Researcher: The target is a pyridoxamine 5'-phosphate oxidase family protein from Streptomycetaceae.

Target sequence: MTLRAEHLDRGSALDLLAFARTGRVIYTVAAMPAVWPSRFHVAAGGDVLLQTPADSGLAQAIGGTLVAFEADDVGRSDGTGWCVTLLGRAMVGAEDPATGTVEIRILPESVHGRRFALPAVA

Starting minibinder: NDDDDEVDEFVRQLKRSLRRLMRMAREAAGEEDDDDEDEEMVEKLSIDDLLFGIVVLIKYLYF

Modeller: Every structure and effect on binding here is a computed prediction, not a measurement.

Researcher: What do the binder mutations D49→Q, L51→R, F52→Y and K59→S do?

Modeller: The design comes out behind in the prediction, so the start remains our baseline. All four lie in helix 3, but neither version docks convincingly, so contacts cannot explain the difference.

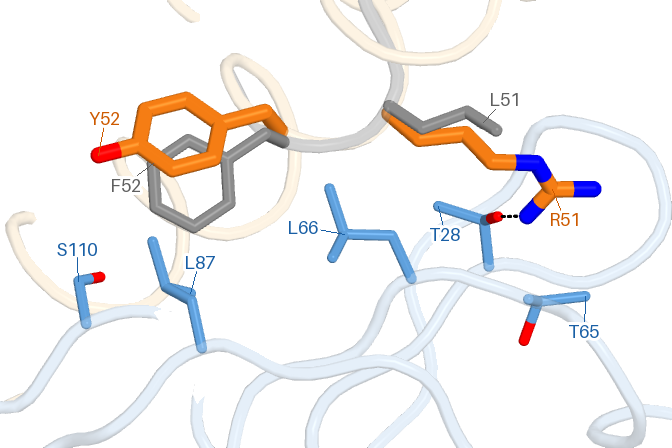
L51→R and F52→Y near target T28, T65, L66, L87 and S110 (blue), with the old binder overlaid on the new pose, old side chains gray and new ones orange. In every panel, a dashed line is a polar contact in that particular model; the text goes by what most predictions agree on, which may be fewer bonds.

Researcher: And L51→V alone?

Modeller: Predicted binding is improved, and this becomes the baseline. The binder now takes a defined position, with V51 against target strand residues I26, A68, E70 and T85. The shorter valine may fit where leucine crowds the surface.

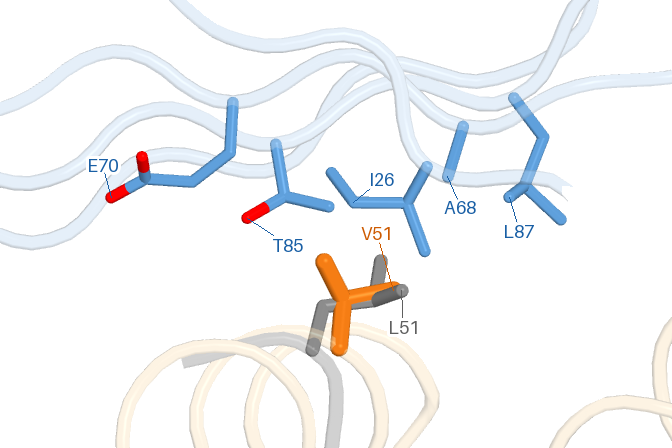
L51→V with target I26, A68, E70, T85 and L87.

Researcher: What about F10→I, in helix 1?

Modeller: It is predicted to impair binding greatly, so F10 stays. Its ring rests on target L66, V67, A68 and L87, whereas with isoleucine the binder cannot be placed reliably. This hydrophobic patch seems to suit a broad, flat side chain.

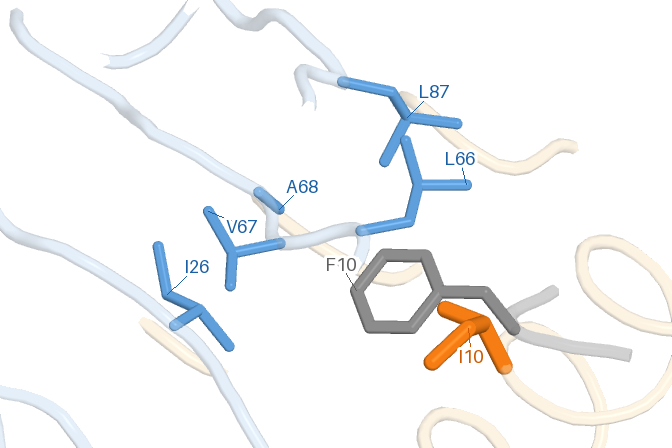
F10→I with target I26, L66, V67, A68 and L87.

Researcher: How do D3→Y, V7→T and V55→L fare?

Modeller: They come out ahead in the prediction and are kept. Loop residue 3 trades a glancing contact with target R89 for packing against target E109, while position 7 loosens on target L66. L55 retains valine's contacts with target R24 and I26 and adds V35 and E70, and binder I47 now meets target H112. Leucine's reach may help, though its share is not isolated.

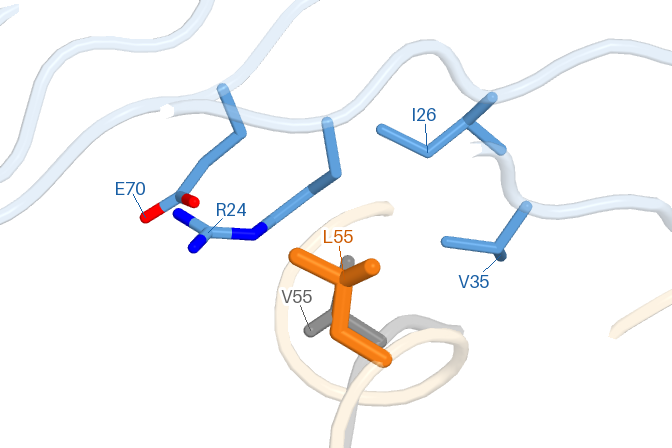
V55→L with target R24, I26, V35 and E70.

Researcher: What happens with F10→I, V51→L and L55→V?

Modeller: Predicted binding is sharply reduced, and the baseline stands. No reliable docking remains once these three hydrophobic contacts change. Earlier comparisons cast suspicion on both I10 and L51.

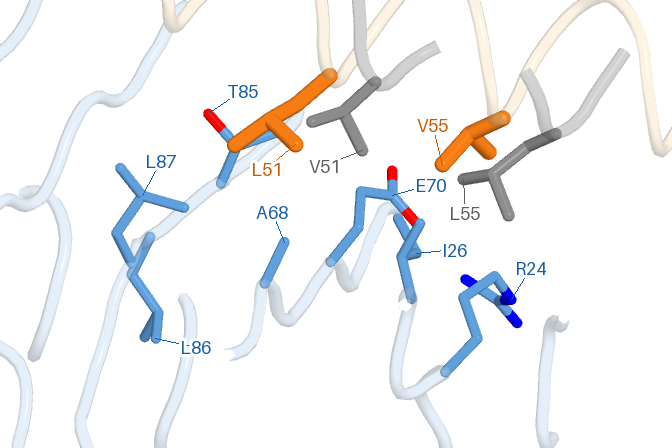
L55→V and V51→L with target residues including R24, I26, E70 and T85.

Researcher: And R20→A?

Modeller: Predicted binding is essentially unchanged, so R20 stays. Alanine gives up this helix 1 position's contact with target M32, suggesting that arginine contributes little there.

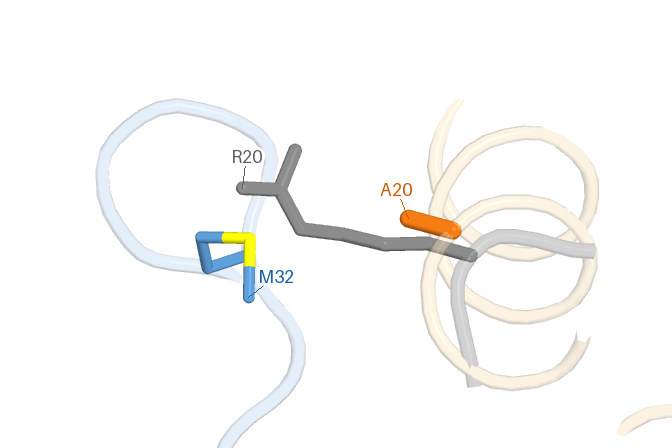
R20→A with target M32.

Researcher: What about F10→W, R20→S and L55→G?

Modeller: That design falls far behind in the prediction and is dropped. It has no dependable placement. Tryptophan may be too large for F10's patch, while glycine removes L55's packing and can destabilize a helix. Either could be responsible.

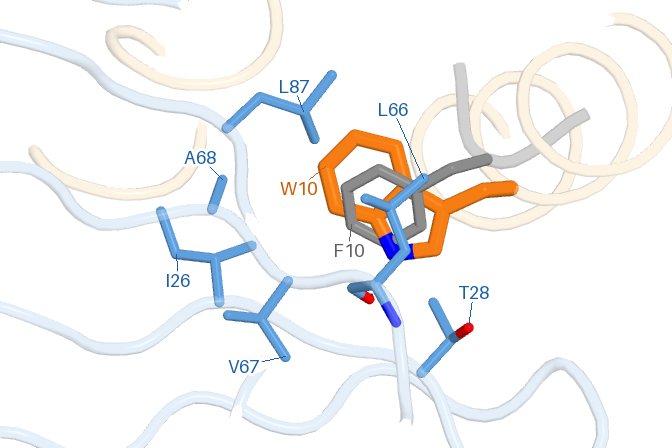
F10→W with target I26, T28, L66, V67, A68 and L87.

Researcher: What does S46→E do, in the loop before helix 3?

Modeller: It is predicted to improve binding and joins the baseline. Serine's hydrogen bond to target R114 disappears and glutamate finds no consistent partner, although binder I58 gains contact with target P33. A negative charge near that arginine might help, but the direct contacts do not explain the gain.

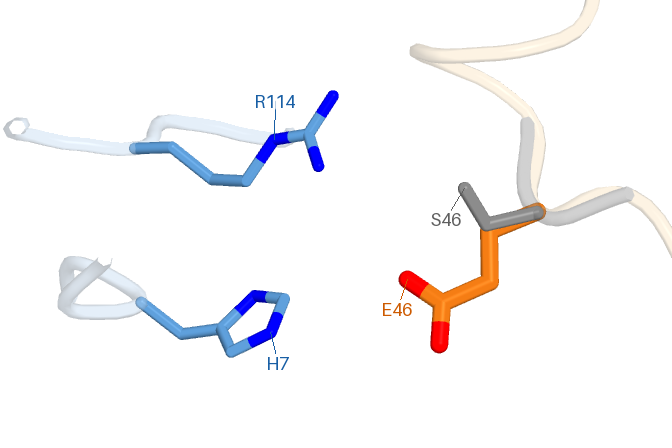
S46→E with target H7 and R114.

Researcher: How about E9→A, R20→N and F52→W?

Modeller: Predicted binding is improved, and all three carry forward. Position 9 has no lasting contact either way. N20 still meets target M32 and adds a hydrogen bond to the target's A31 backbone, while binder R16, S17 and M24 settle onto that same stretch. W52 reaches target E70, D72 and C83, where phenylalanine had no stable contact. Both helices engage more broadly, so the credit cannot be assigned.

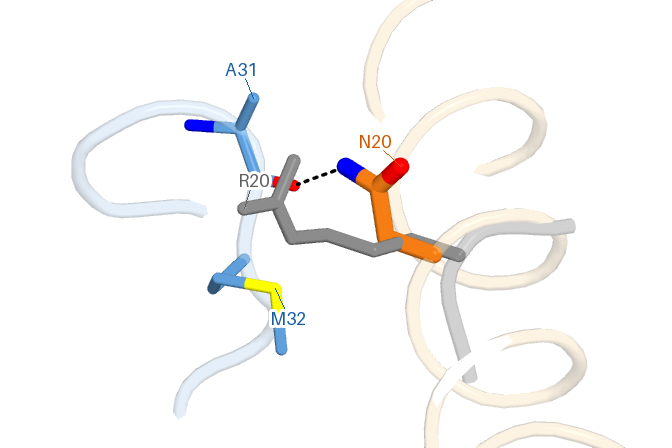
R20→N with target A31 and M32.

Researcher: And E6→K, L14→N, R16→Y and N20→M?

Modeller: Together they are predicted to impair binding severely, and none is kept. The docking becomes uncertain. Lysine puts a positive charge where E6 formed a salt bridge with target R89, and methionine cannot reproduce N20's hydrogen bond. Binder L14, which grazed target I26 and T28, turns polar, and R16's contact with target A31 is also at stake. No single cause is isolated.

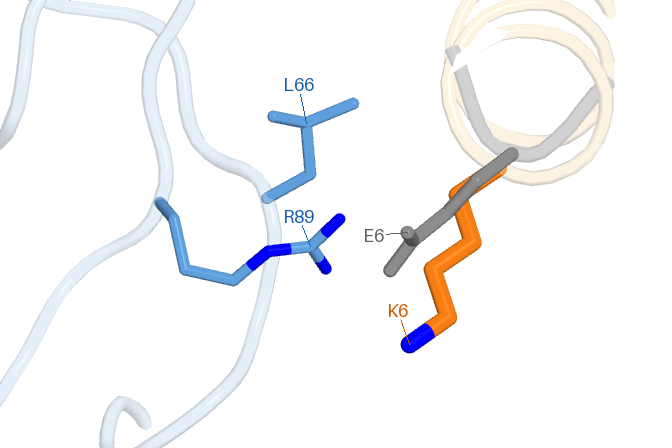
E6→K with target L66 and R89.

Researcher: What follows from E6→M, F10→L, S17→Y and I47→M?

Modeller: The design comes out far behind in the prediction, leaving the baseline in place. It lacks a trustworthy binding position. The E6 salt bridge and F10 ring are removed, position 17 grows bulky beside target M32 and P33, and a more flexible chain replaces I47 against target L87 and H112. Any of these could contribute.

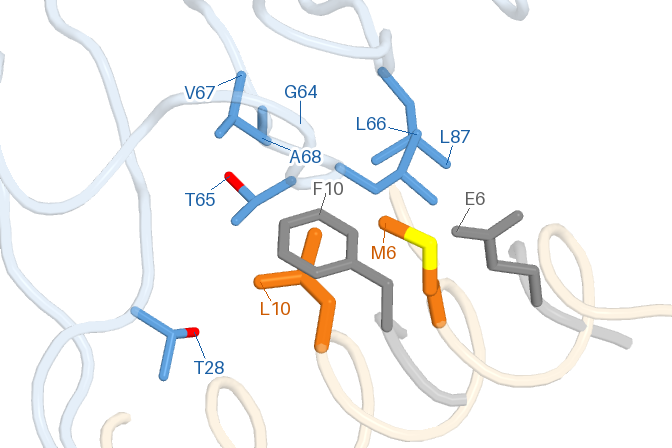
F10→L and E6→M with target residues including L66, V67, A68 and L87.

Researcher: What about E6→A alone?

Modeller: Predicted binding is about the same, and E6 stays. Alanine loses the salt bridge and only brushes target L66 and R89. That bridge therefore seems dispensable, and its loss alone is unlikely to explain the previous two results.

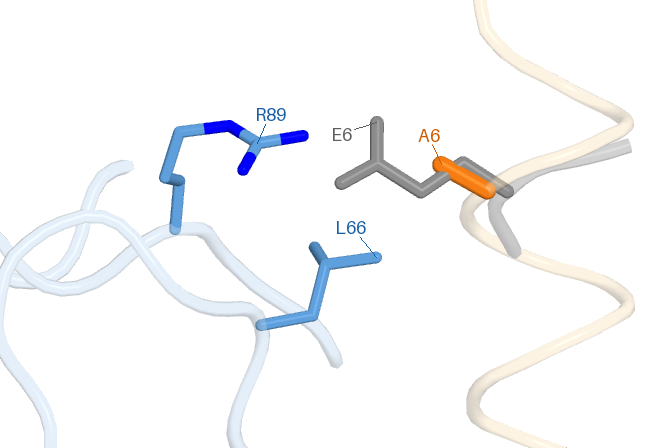
E6→A with target L66 and R89.

Researcher: And D5→S?

Modeller: The prediction is about level, so D5 remains. Neither side chain at this early helix 1 position holds a contact with the target.

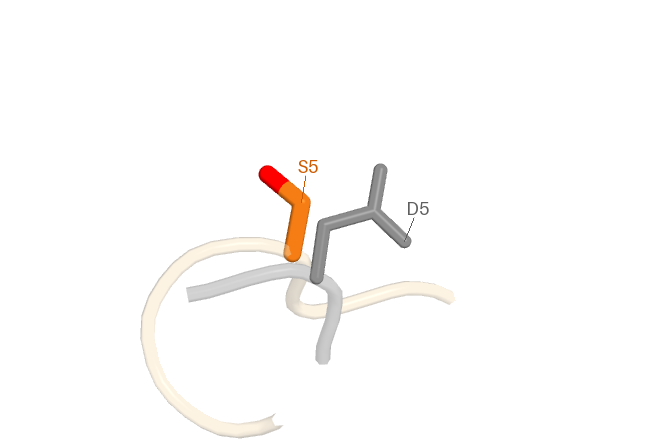
D5→S, with no target residue close enough to draw.

Researcher: How do F10→E, V11→A, I47→L and I54→T fare?

Modeller: Predicted binding is greatly reduced, and they are discarded. The binder has no clear docking site. Putting a charge on F10's hydrophobic patch is a plausible cause, but the design also alters binder V11 and I47 near target L87, and binder I54 against target P33.

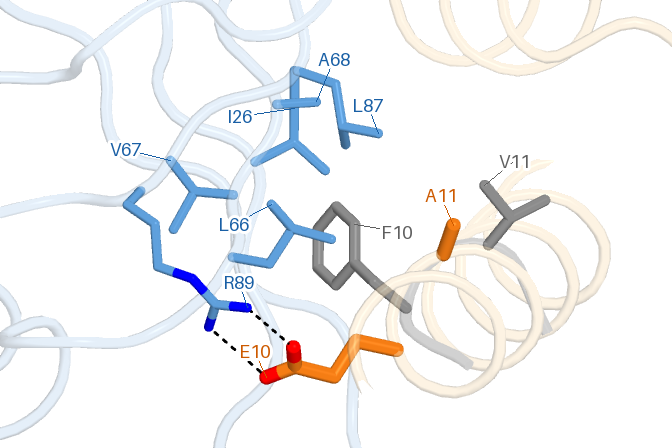
F10→E and V11→A with target I26, L66, V67, A68, L87 and R89.

Researcher: What about R16→T, S17→F and N20→Y?

Modeller: This lands far behind in the prediction, so the baseline holds. Positions 16 and 20 let go of target A31 and M32, losing the backbone hydrogen bond, and F17 retains only target P33. Binder L21, M24 and I54 also lose their contacts with this stretch. The new rings may prop the binder away from it.

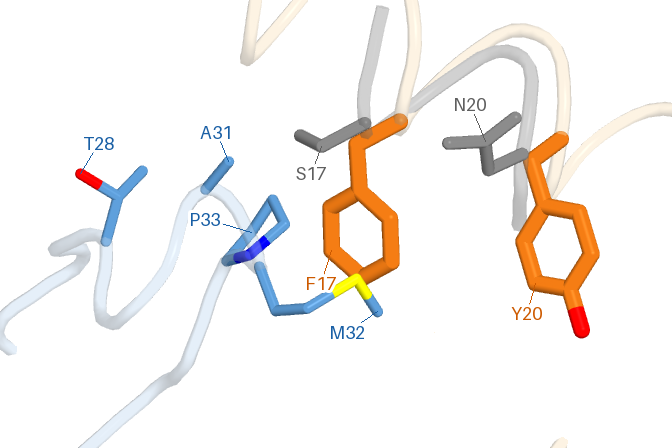
S17→F and N20→Y with target T28, A31, M32 and P33.

Researcher: And E6→F, R16→I and M24→A?

Modeller: They are predicted to impair binding and are not adopted. F6 only skims target L66 and R89, I16 loosens on target A31, and A24 no longer reaches target M32. Since losing E6's bridge is tolerated, the thinner packing at 16 and 24 may matter, though the ring at 6 could too.

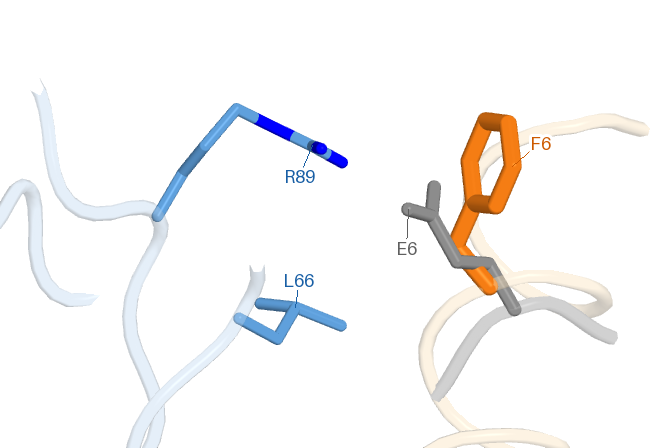
E6→F with target L66 and R89.

Researcher: What do D4→S, V11→I, Q13→E and S17→A do?

Modeller: They come out ahead in the prediction and enter the baseline. I11 sits against target L87, which valine scarcely reached, and binder T7 gains a hydrogen bond to target E109. A17 preserves serine's contacts with target M32 and P33 while favoring a helix. Loop position 4 stays unengaged, and position 13 still just grazes target T28. Better packing and helix stability may both contribute.

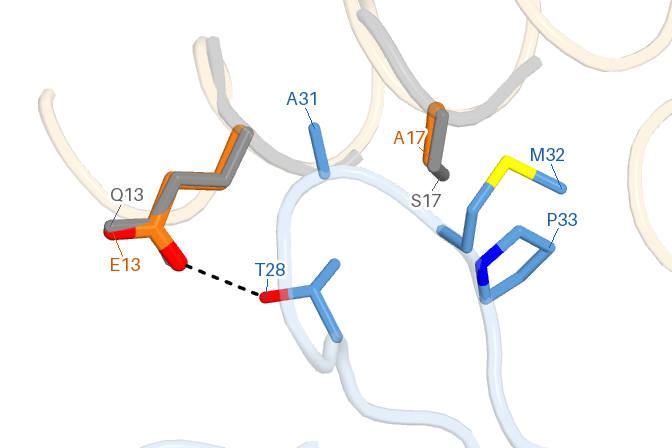
S17→A and Q13→E with target T28, A31, M32 and P33.

Researcher: Which design is best overall?

Modeller: That last one, with a confidently modelled interface and predicted binding far better than the start's.

Final sequence: NDYSDETDAFIRELKRALRNLMRMAREAAGEEDDDDEDEEMVEKLEIDDLVWGILVLIKYLYF

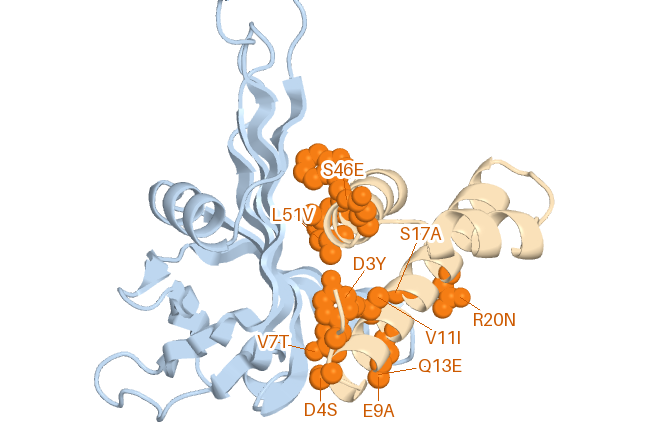
The final complex, with the target pale blue, the binder pale orange and side chains that differ from the start as orange spheres.

Researcher: What does this target want from a binder?

Modeller: The predictions favor two helices laying well-sized hydrophobic side chains across its strands. The clearest evidence is for phenylalanine at binder position 10, on target L66, V67, A68 and L87, and compact valine at 51, on target I26 and T85. Binder I11, I47, W52 and L55 extend that surface, though none is tested alone.

Around target A31 to P33, the predictions favor a small residue at binder position 17 and a hydrogen-bonding asparagine at 20, flanked by R16 and M24, on evidence from combined mutations. Acidic side chains appear to suit target R114, which forms salt bridges with binder E46, D48 and D49 in the final model.

They disfavor replacing F10 or returning to leucine at 51 and, less certainly, aromatic bulk at 17 and 20 or glycine at 55.